Client: The target is a nuclear transport factor 2 family protein from Flavobacterium: MKSSDTKESSIRAVLTNYFNGIYNGDVPLLQSVFYSQAIIGFDLSGETHFKTLNQYLEGVKNRKSPKELGEEFKMKIISLEIINNTAMAKVQVPIFEYDYYDFLSLIVVDGKWVISNKLASKVN
The starting antibody Fv is: VH: QVQLVQSGAEVKKPGASVKVSCKASGYTFTIYYIHWVRQAPGQGLEWMGYISFHSGKTEYNQKFKDRVTMTRDTSTSTVYMELSSLRSEDTAVYYCARENVLSIQHLYWGQGTLVTVSS VL: DVVMTQSPLSLPVTLGQPASISCRSSQSLLDSNRKTVLHWFQQRPGQSPRRLIYKDSSRDSGVPDRFSGSGSGTDFTLKISRVEAEDVGVYYCSQDLRSRYTFGGGTKVEIK

Computed backbone of the complex, before any changes:
């Protein structure tokens, strides 16, 4: 019986921009959804790697995008939990012929929802 | 240093098949596309397709779709291009080229393989 | 299917002088991230092709800065600011939109 949650709508918009940023290789859009000091971690076949936001965005800039490769857009939100001005999302990001799952932490900074932490794991 | 070494020249009769190999040395085939491009004598470059080494996914030029098959052997770091039902117009140098889709600053070419189709 | 049209087909040049090669695509080569999927290749006599320029204007590793690319949408240009003897060969433009490659017909650069 509850109307749509304004916080949920805002977070889903951020996640949509995150997906579109990745799919299109859109660096400005991706930068806009992250906290500037976001921590980005990857589990790549059991090896842990961390990148700053700038390092992550440089990688996006210097690769072919999923759209450029002709991949189908299959990204989706698996779950979203919101507690006050924090949130955690589990998302699926199938790109580069691999299945990625991301845990994304979100928080409000200066009145806007941003991703403060990304942990991605390659699942095949 | 990345090196792509192709198999040697082939002479074939019309109607036969040819299978050209492309072996990478000095690196692993993680997240790479291997393209095949041919060049008939005195002619330009013609893209035939690619194979993704990590998944085996292929994409073919429609012109060759019914006659070309690309495969890979991960244990030997080798990809293969097989062209069937050969005709005299298939006489060409066949090149493989490696593209790292996660870092597009580098593209490496094999030395080419001459395939001659003659009766 | 994107058609790439090059001009000229033959380009005799004088050592030390500039050279310019044109390429036109049958459709826009801009992707959604405003990047152009247009590339330039060089093939010296008796050698494998090598990529010179990717994404319209970015030089590949080891490519001298006398090579530059420019253009927009459907019209693209490769320039050599000062031609050297080693620049003899055939130059191809190419696109890879949606992972489907096509090449231009080539431009043969030779010293007159």
């Amino acid at each position: 019986m509850k109307s749509s949650d304004t916080k949920e709508s805002s977070i889903r918009a951020v996640l949509t921009n995150y997906f579109n940023g990745i799919y299109n290789g859109d660096v400005p859009l991706l930068q806009s959804v992250f906290y500037s000091q976001a921590i980005i971690g990857f589990d790549l076949s059991g090896e842990t790697h961390f990148k700053t936001l700038n390092q992550y965005l440089e990688g996006v800039k210097n690769r072919k995008s999923p759209k450029e490769l002709g991949e189908e857009f299959k990204m989706k939100i698996i779950s979203l939990e919101i507690i006050n001005n924090t949130a955690m999302a589990k998302v699926q990001v199938p790109i580069f012929e691999y299945d990625y799952y991301d845990f994304l932490s979100l928080i409000v900074v200066d009145g806007k929802w941003v991703i403060s932490n990304k942990l991605a794991s390659k699942v095949n | 240093q990345v090196q792509l070494v192709q198999s040697g020249a082939e002479v074939k009769k019309p109607g036969a098949s040819v299978k050209v190999s492309c072996k990478a040395s000095g690196y692993t085939f993680t997240i790479y596309y291997i393209h095949w491009v041919r060049q008939a004598p005195g002619q330009g470059l013609e893209w035939m397709g690619y194979i993704s080494f990590h998944s085996g996914k292929t994409e073919y030029n429609q012109k060759f779709k019914d006659r070309v098959t690309m495969t890979r052997d991960t244990s030997t770091s080798t990809v293969y291009m097989e062209l069937s039902s050969l005709r005299s117009e298939d006489t060409a140098v066949y090149y493989c080229a490696r593209e790292n889709v996660l870092s597009i600053q580098h593209l490496y070419w094999g030395q080419g393989t001459l395939v001659t189709v003659s009766s | 299917d994107v058609v790439m049209t090059q001009s000229p087909l033959s380009l005799p040049v004088t050592l030390g002088q500039p050279a310019s090669i044109s390429c036109r695509s049958s459709q826009s080569l801009l992707d959604s991230n405003r990047k152009t999927v247009l590339h330039w290749f060089q093939q010296r006599p008796g050698q494998s092709p090598r990529r010179l320029i990717y994404k319209d204007s970015s030089r590949d590793s080891g490519v001298p800065d006398r090579f530059s690319g420019s253009g927009s949408g459907t019209d693209f240009t490769l320039k050599i600011s000062r031609v050297e003897a080693e620049d003899v060969g055939v130059y191809y433009c190419s696109q890879d939109l949606r992972s489907r490659y096509t090449f231009g017909g080539g431009t043969k650069v030779e010293i007159k």
Where do they meet?

Consultant: Mainly along target residues 61–70 and 96–98, and around target N24, numbering each chain sequentially. Antibody residues carry VH or VL; all others are the target's. VH E99 and VL D96 form salt bridges with K64, VL K55 pairs with E68, and CDR-H3 hydrogen-bonds to the target backbone. All structures and binding effects here are computed, not measured.

Client: What does VH S55→G + VH E99→W do in the first round?

Consultant: It is predicted to bind far worse, so the start remains the reference, our running best. VH S55 hydrogen-bonds to E97 and VH E99 pairs with K64; the variant has no reliable pose. Replacing an acid with a bulky ring beside lysine is a plausible cause, though neither mutation is isolated.

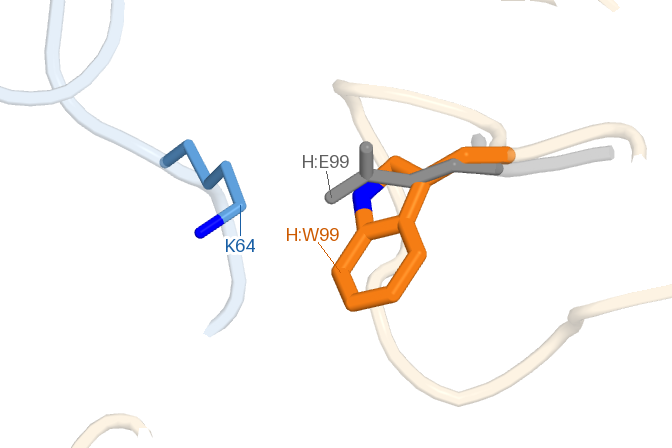
VH E99→W beside target K64, with the old side chain gray, the new one orange and target residues blue. These views use one predicted model apiece and draw its polar contacts as dashes; the text counts only contacts that most of the models share.

Client: And VL D31→M alone?

Consultant: Predicted affinity rises, and this becomes the reference. The CDR-L1 aspartate sits near the similarly charged E68, whereas methionine rests against K67 and E68. Exchanging repulsion for packing probably outweighs the lost contact between VL N33 and D26.

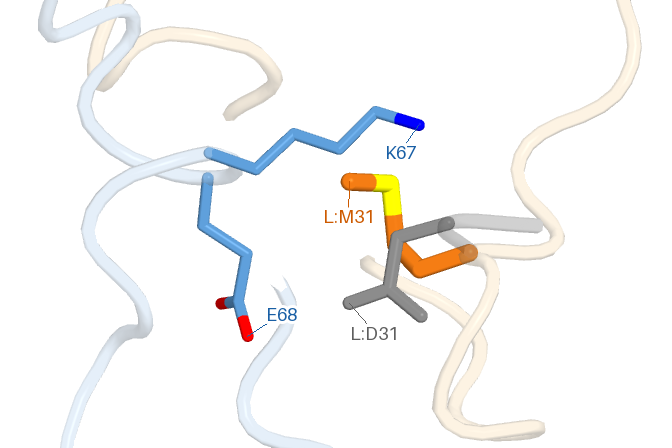
VL D31→M with target K67 and E68.

Client: What about VH H54→L + VH S103→N + VL R98→G?

Consultant: Predicted binding is essentially unchanged, and the reference stays. Leucine keeps histidine's packing against Y98 without its hydrogen bond, while VH 103 remains peripheral. Glycine loses the G70 contact but retains the backbone bond to E68, which needs no side chain.

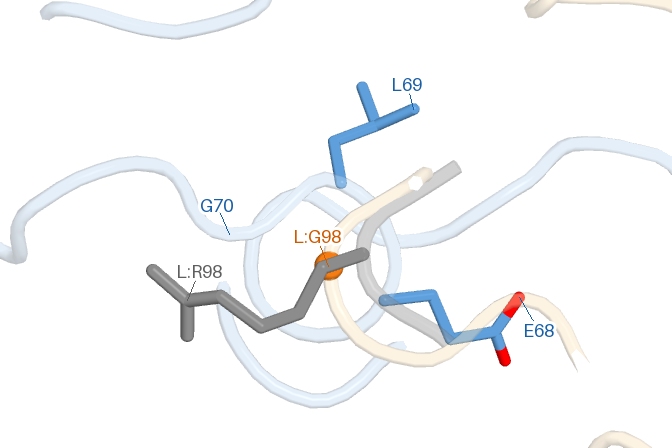
VL R98→G with target E68, L69 and G70.

Client: How does VH Y33→I + VL M31→D + VL S32→T fare?

Consultant: Predicted affinity falls, so it is set aside. Isoleucine only grazes L69, where tyrosine packs, and aspartate restores the repulsion with E68. New hydrogen bonds, including threonine's to K67, apparently cannot compensate.

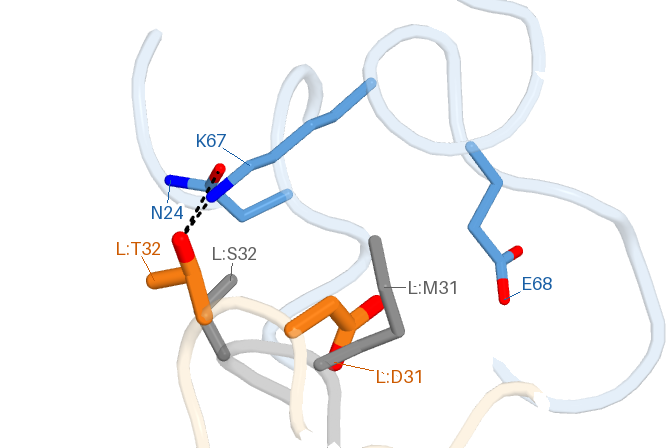
VL S32→T + VL M31→D with target N24, K67 and E68.

Client: And VH I104→V + VL D96→T + VL S99→A?

Consultant: That is predicted to be severely damaging and is dropped. In the reference, VH I104 lies along N62, R63 and K64, while VL D96 and VL S99 hold K64 by a salt bridge and a hydrogen bond. The variant cannot be placed confidently, so a weakened grip on K64 is only an inference.

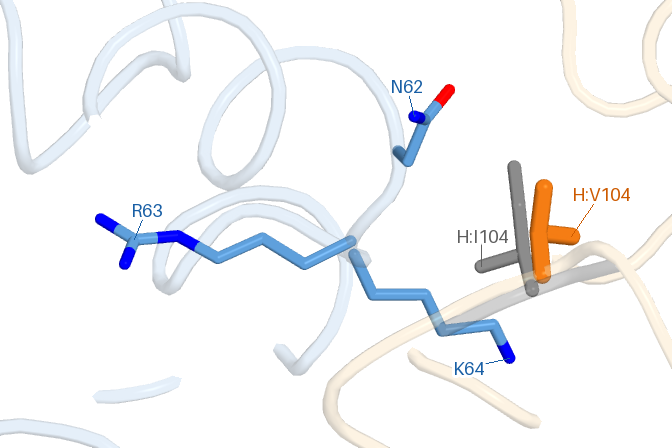
VH I104→V overlaid on the earlier pose, with target N62, R63 and K64.

Client: What happens with VH S103→N + VL S99→A?

Consultant: The pair is predicted to bind better and joins the reference. In CDR-L3, alanine gives up serine's hydrogen bond to K64 but nestles against L69, with a backbone bond to E68. A methyl group plausibly suits that leucine. VH 103 still only brushes N62 and R63, though its contribution cannot be excluded.

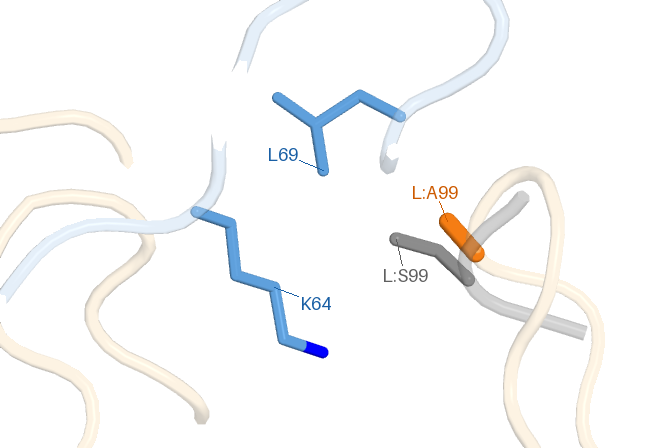
VL S99→A with target K64 and L69.

Client: How about VH E99→N + VL D96→I + VL R98→D?

Consultant: Predicted affinity decreases sharply, and the reference holds. The acids pairing with K64 disappear, and a new acid arrives where the backbone meets E68. Both changes look electrostatically unfavorable, but there is no dependable pose to check.

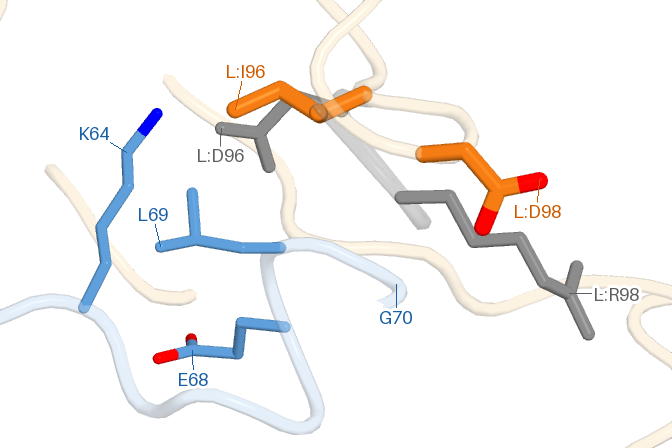
VL R98→D + VL D96→I with target K64, E68, L69 and G70.

Client: And a round with VL L97→Q + VL R98→L?

Consultant: Predicted binding is greatly reduced, so neither is kept. VL L97 hardly reaches E68, and VL R98 offers its backbone bond and G70 contact. No convincing pose emerges, and since glycine at VL 98 is tolerated in round three, these contacts don't explain the loss.

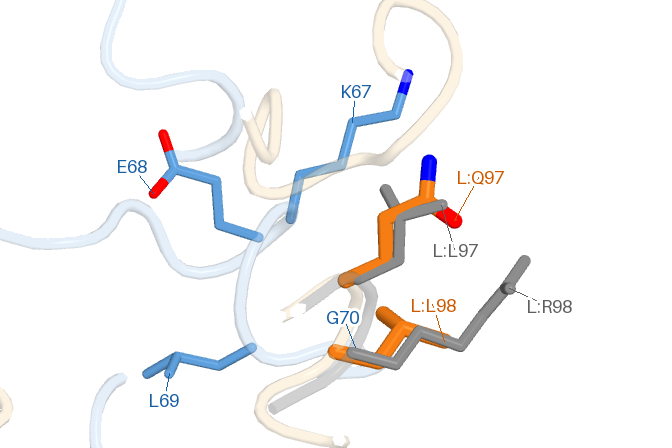
VL R98→L + VL L97→Q overlaid on the earlier pose, with target K67 through G70.

Client: What does VL S32→L + VL K35→R do?

Consultant: It is predicted to bind much worse and is discarded. Serine's hydrogen bond to N24 goes, and leucine finds no lasting partner. The pose shifts: VL 35 moves from the edge of K61 to lie against Y98, while VL M31 loses its E68 packing and VH H54 its bond to Y98. Either mutation could drive the shift.

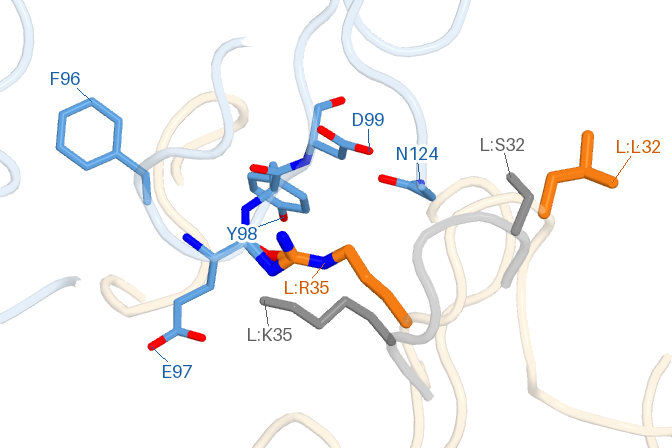
VL K35→R + VL S32→L, with the old binder overlaid on the new pose near target F96, E97 and Y98.

Client: And VH H54→W + VL D96→W?

Consultant: Predicted affinity falls steeply, leaving the reference in place. Histidine packs against and hydrogen-bonds to Y98, and aspartate pairs with K64. The tryptophans remove that charge and may crowd the interface, though their placement is uncertain.

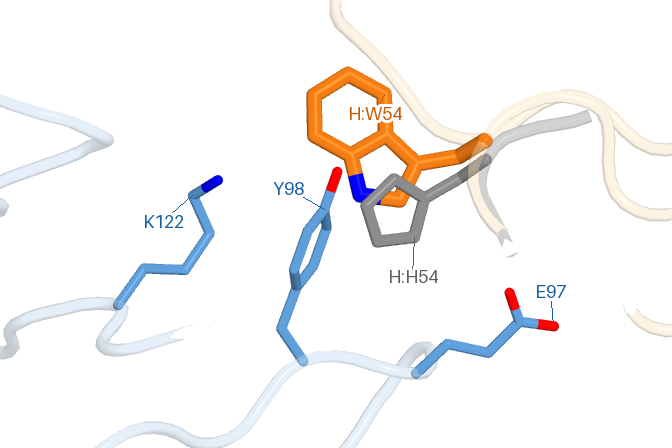
VH H54→W overlaid on the earlier pose, with target E97, Y98 and K122.

Client: What about VH T30→D + VH I31→P + VH E99→D?

Consultant: The combination is predicted to be advantageous and becomes the reference. The shorter acid at VH 99 keeps the K64 salt bridge, proline retains isoleucine's contact with Y98 but not F96, and VH 30 still has no stable contact. Nearby, VH H54 switches its hydrogen bond from Y98 to the F96 backbone and, with VH S55, packs against E97. Better seating of CDR-H2 may explain the gain.

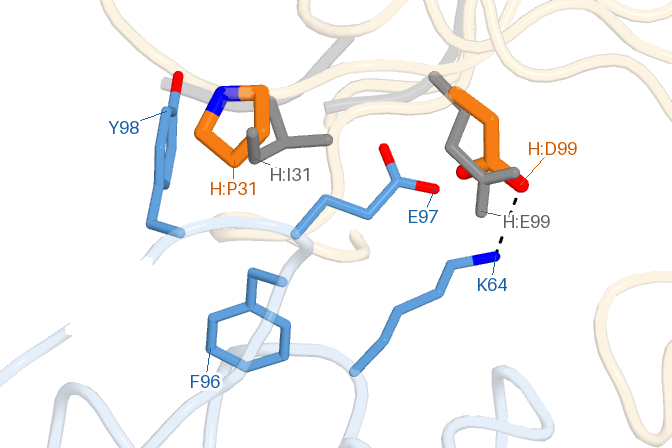
VH I31→P + VH E99→D with target K64, F96, E97 and Y98.

Client: And VH F29→I?

Consultant: It is predicted to be tolerated, with no real gain, and is not carried forward. Phenylalanine skims Y98; isoleucine also skims L44 and S45. Such glancing contacts probably contribute little.

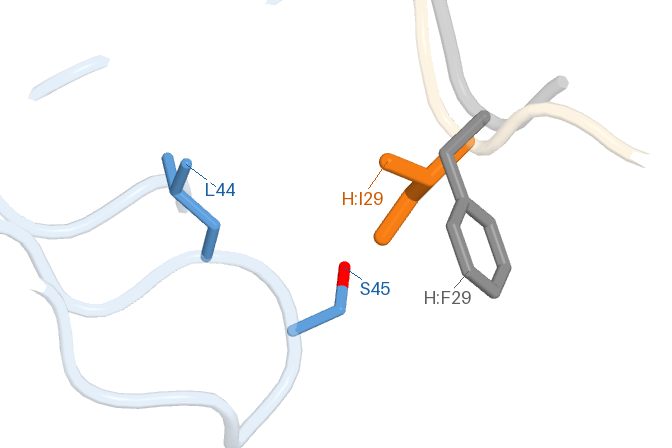
VH F29→I with target L44 and S45.

Client: How does VL V37→L + VL K55→R + VL R98→N fare?

Consultant: Predicted binding is improved, making this the reference. Arginine keeps the E68 salt bridge and adds hydrogen bonds to the K61 and R63 backbone, as its branched, donor-rich tip allows. Leucine preserves the E68 packing, and asparagine the E68 backbone bond and G70 contact. The added bonds may outweigh VL D96 now lying near E68, but the mutations share the credit.

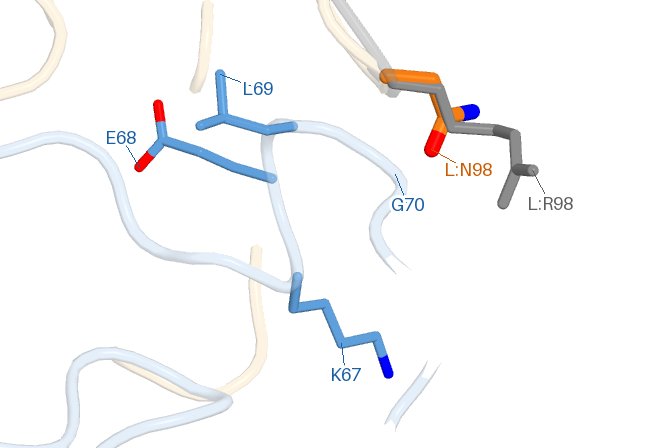
VL R98→N with target K67 through G70.

Client: And VH D99→E + VH V101→A + VL D96→N?

Consultant: Predicted affinity decreases greatly, so the reference stands. Glutamate still pairs with K64, but asparagine loses its predecessor's salt bridge there. Alanine keeps valine's backbone bond to K64 and its F96 contact, yet no longer reaches L69. VH K57 also loses a salt bridge to E97. Lost charge pairing and packing probably both matter.

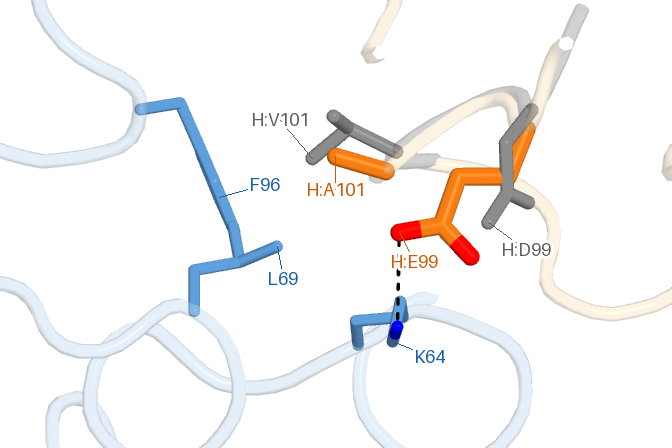
VH V101→A + VH D99→E with target K64, L69 and F96.

Client: Which design is best overall?

Consultant: The one from round thirteen, predicted to bind far better than the start, with a confidently modelled interface. It carries VH T30→D + I31→P + E99→D + S103→N and VL D31→M + V37→L + K55→R + R98→N + S99→A.
Its sequence is: VH: QVQLVQSGAEVKKPGASVKVSCKASGYTFDPYYIHWVRQAPGQGLEWMGYISFHSGKTEYNQKFKDRVTMTRDTSTSTVYMELSSLRSEDTAVYYCARDNVLNIQHLYWGQGTLVTVSS VL: DVVMTQSPLSLPVTLGQPASISCRSSQSLLMSNRKTLLHWFQQRPGQSPRRLIYRDSSRDSGVPDRFSGSGSGTDFTLKISRVEAEDVGVYYCSQDLNARYTFGGGTKVEIK

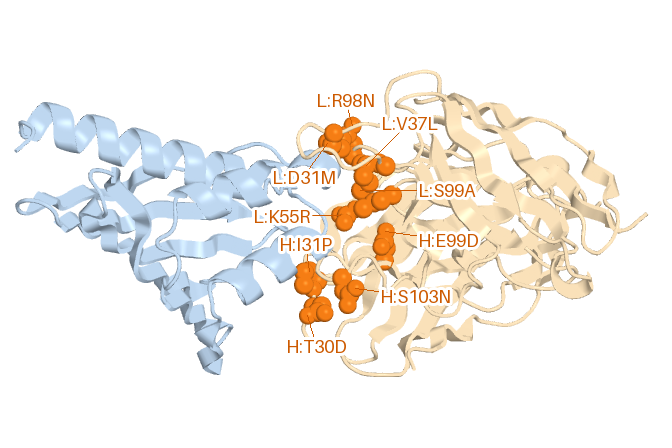
The final complex, with the target pale blue, the binder pale orange and side chains that differ from the start as orange spheres.

Client: So what does this target want from a binder?

Consultant: The predictions favor acids at VH 99 and VL 96 around K64; every variant removing either fares far worse, though always alongside other mutations. Near E68, they favor a base at VL 55 and nonpolar side chains at VL 31 and VL 37. L69 suits hydrophobic neighbors, here VH Y33, VH V101 and VL A99, while E97 suits the hydrogen-bond donors and lysine of CDR-H2. Backbone bonds from CDR-H3 and CDR-L3 complete the interface. The predictions argue against an acid at VL 31 and, less directly, against bulky replacements around K64 or shrinking VH Y33 and VH V101.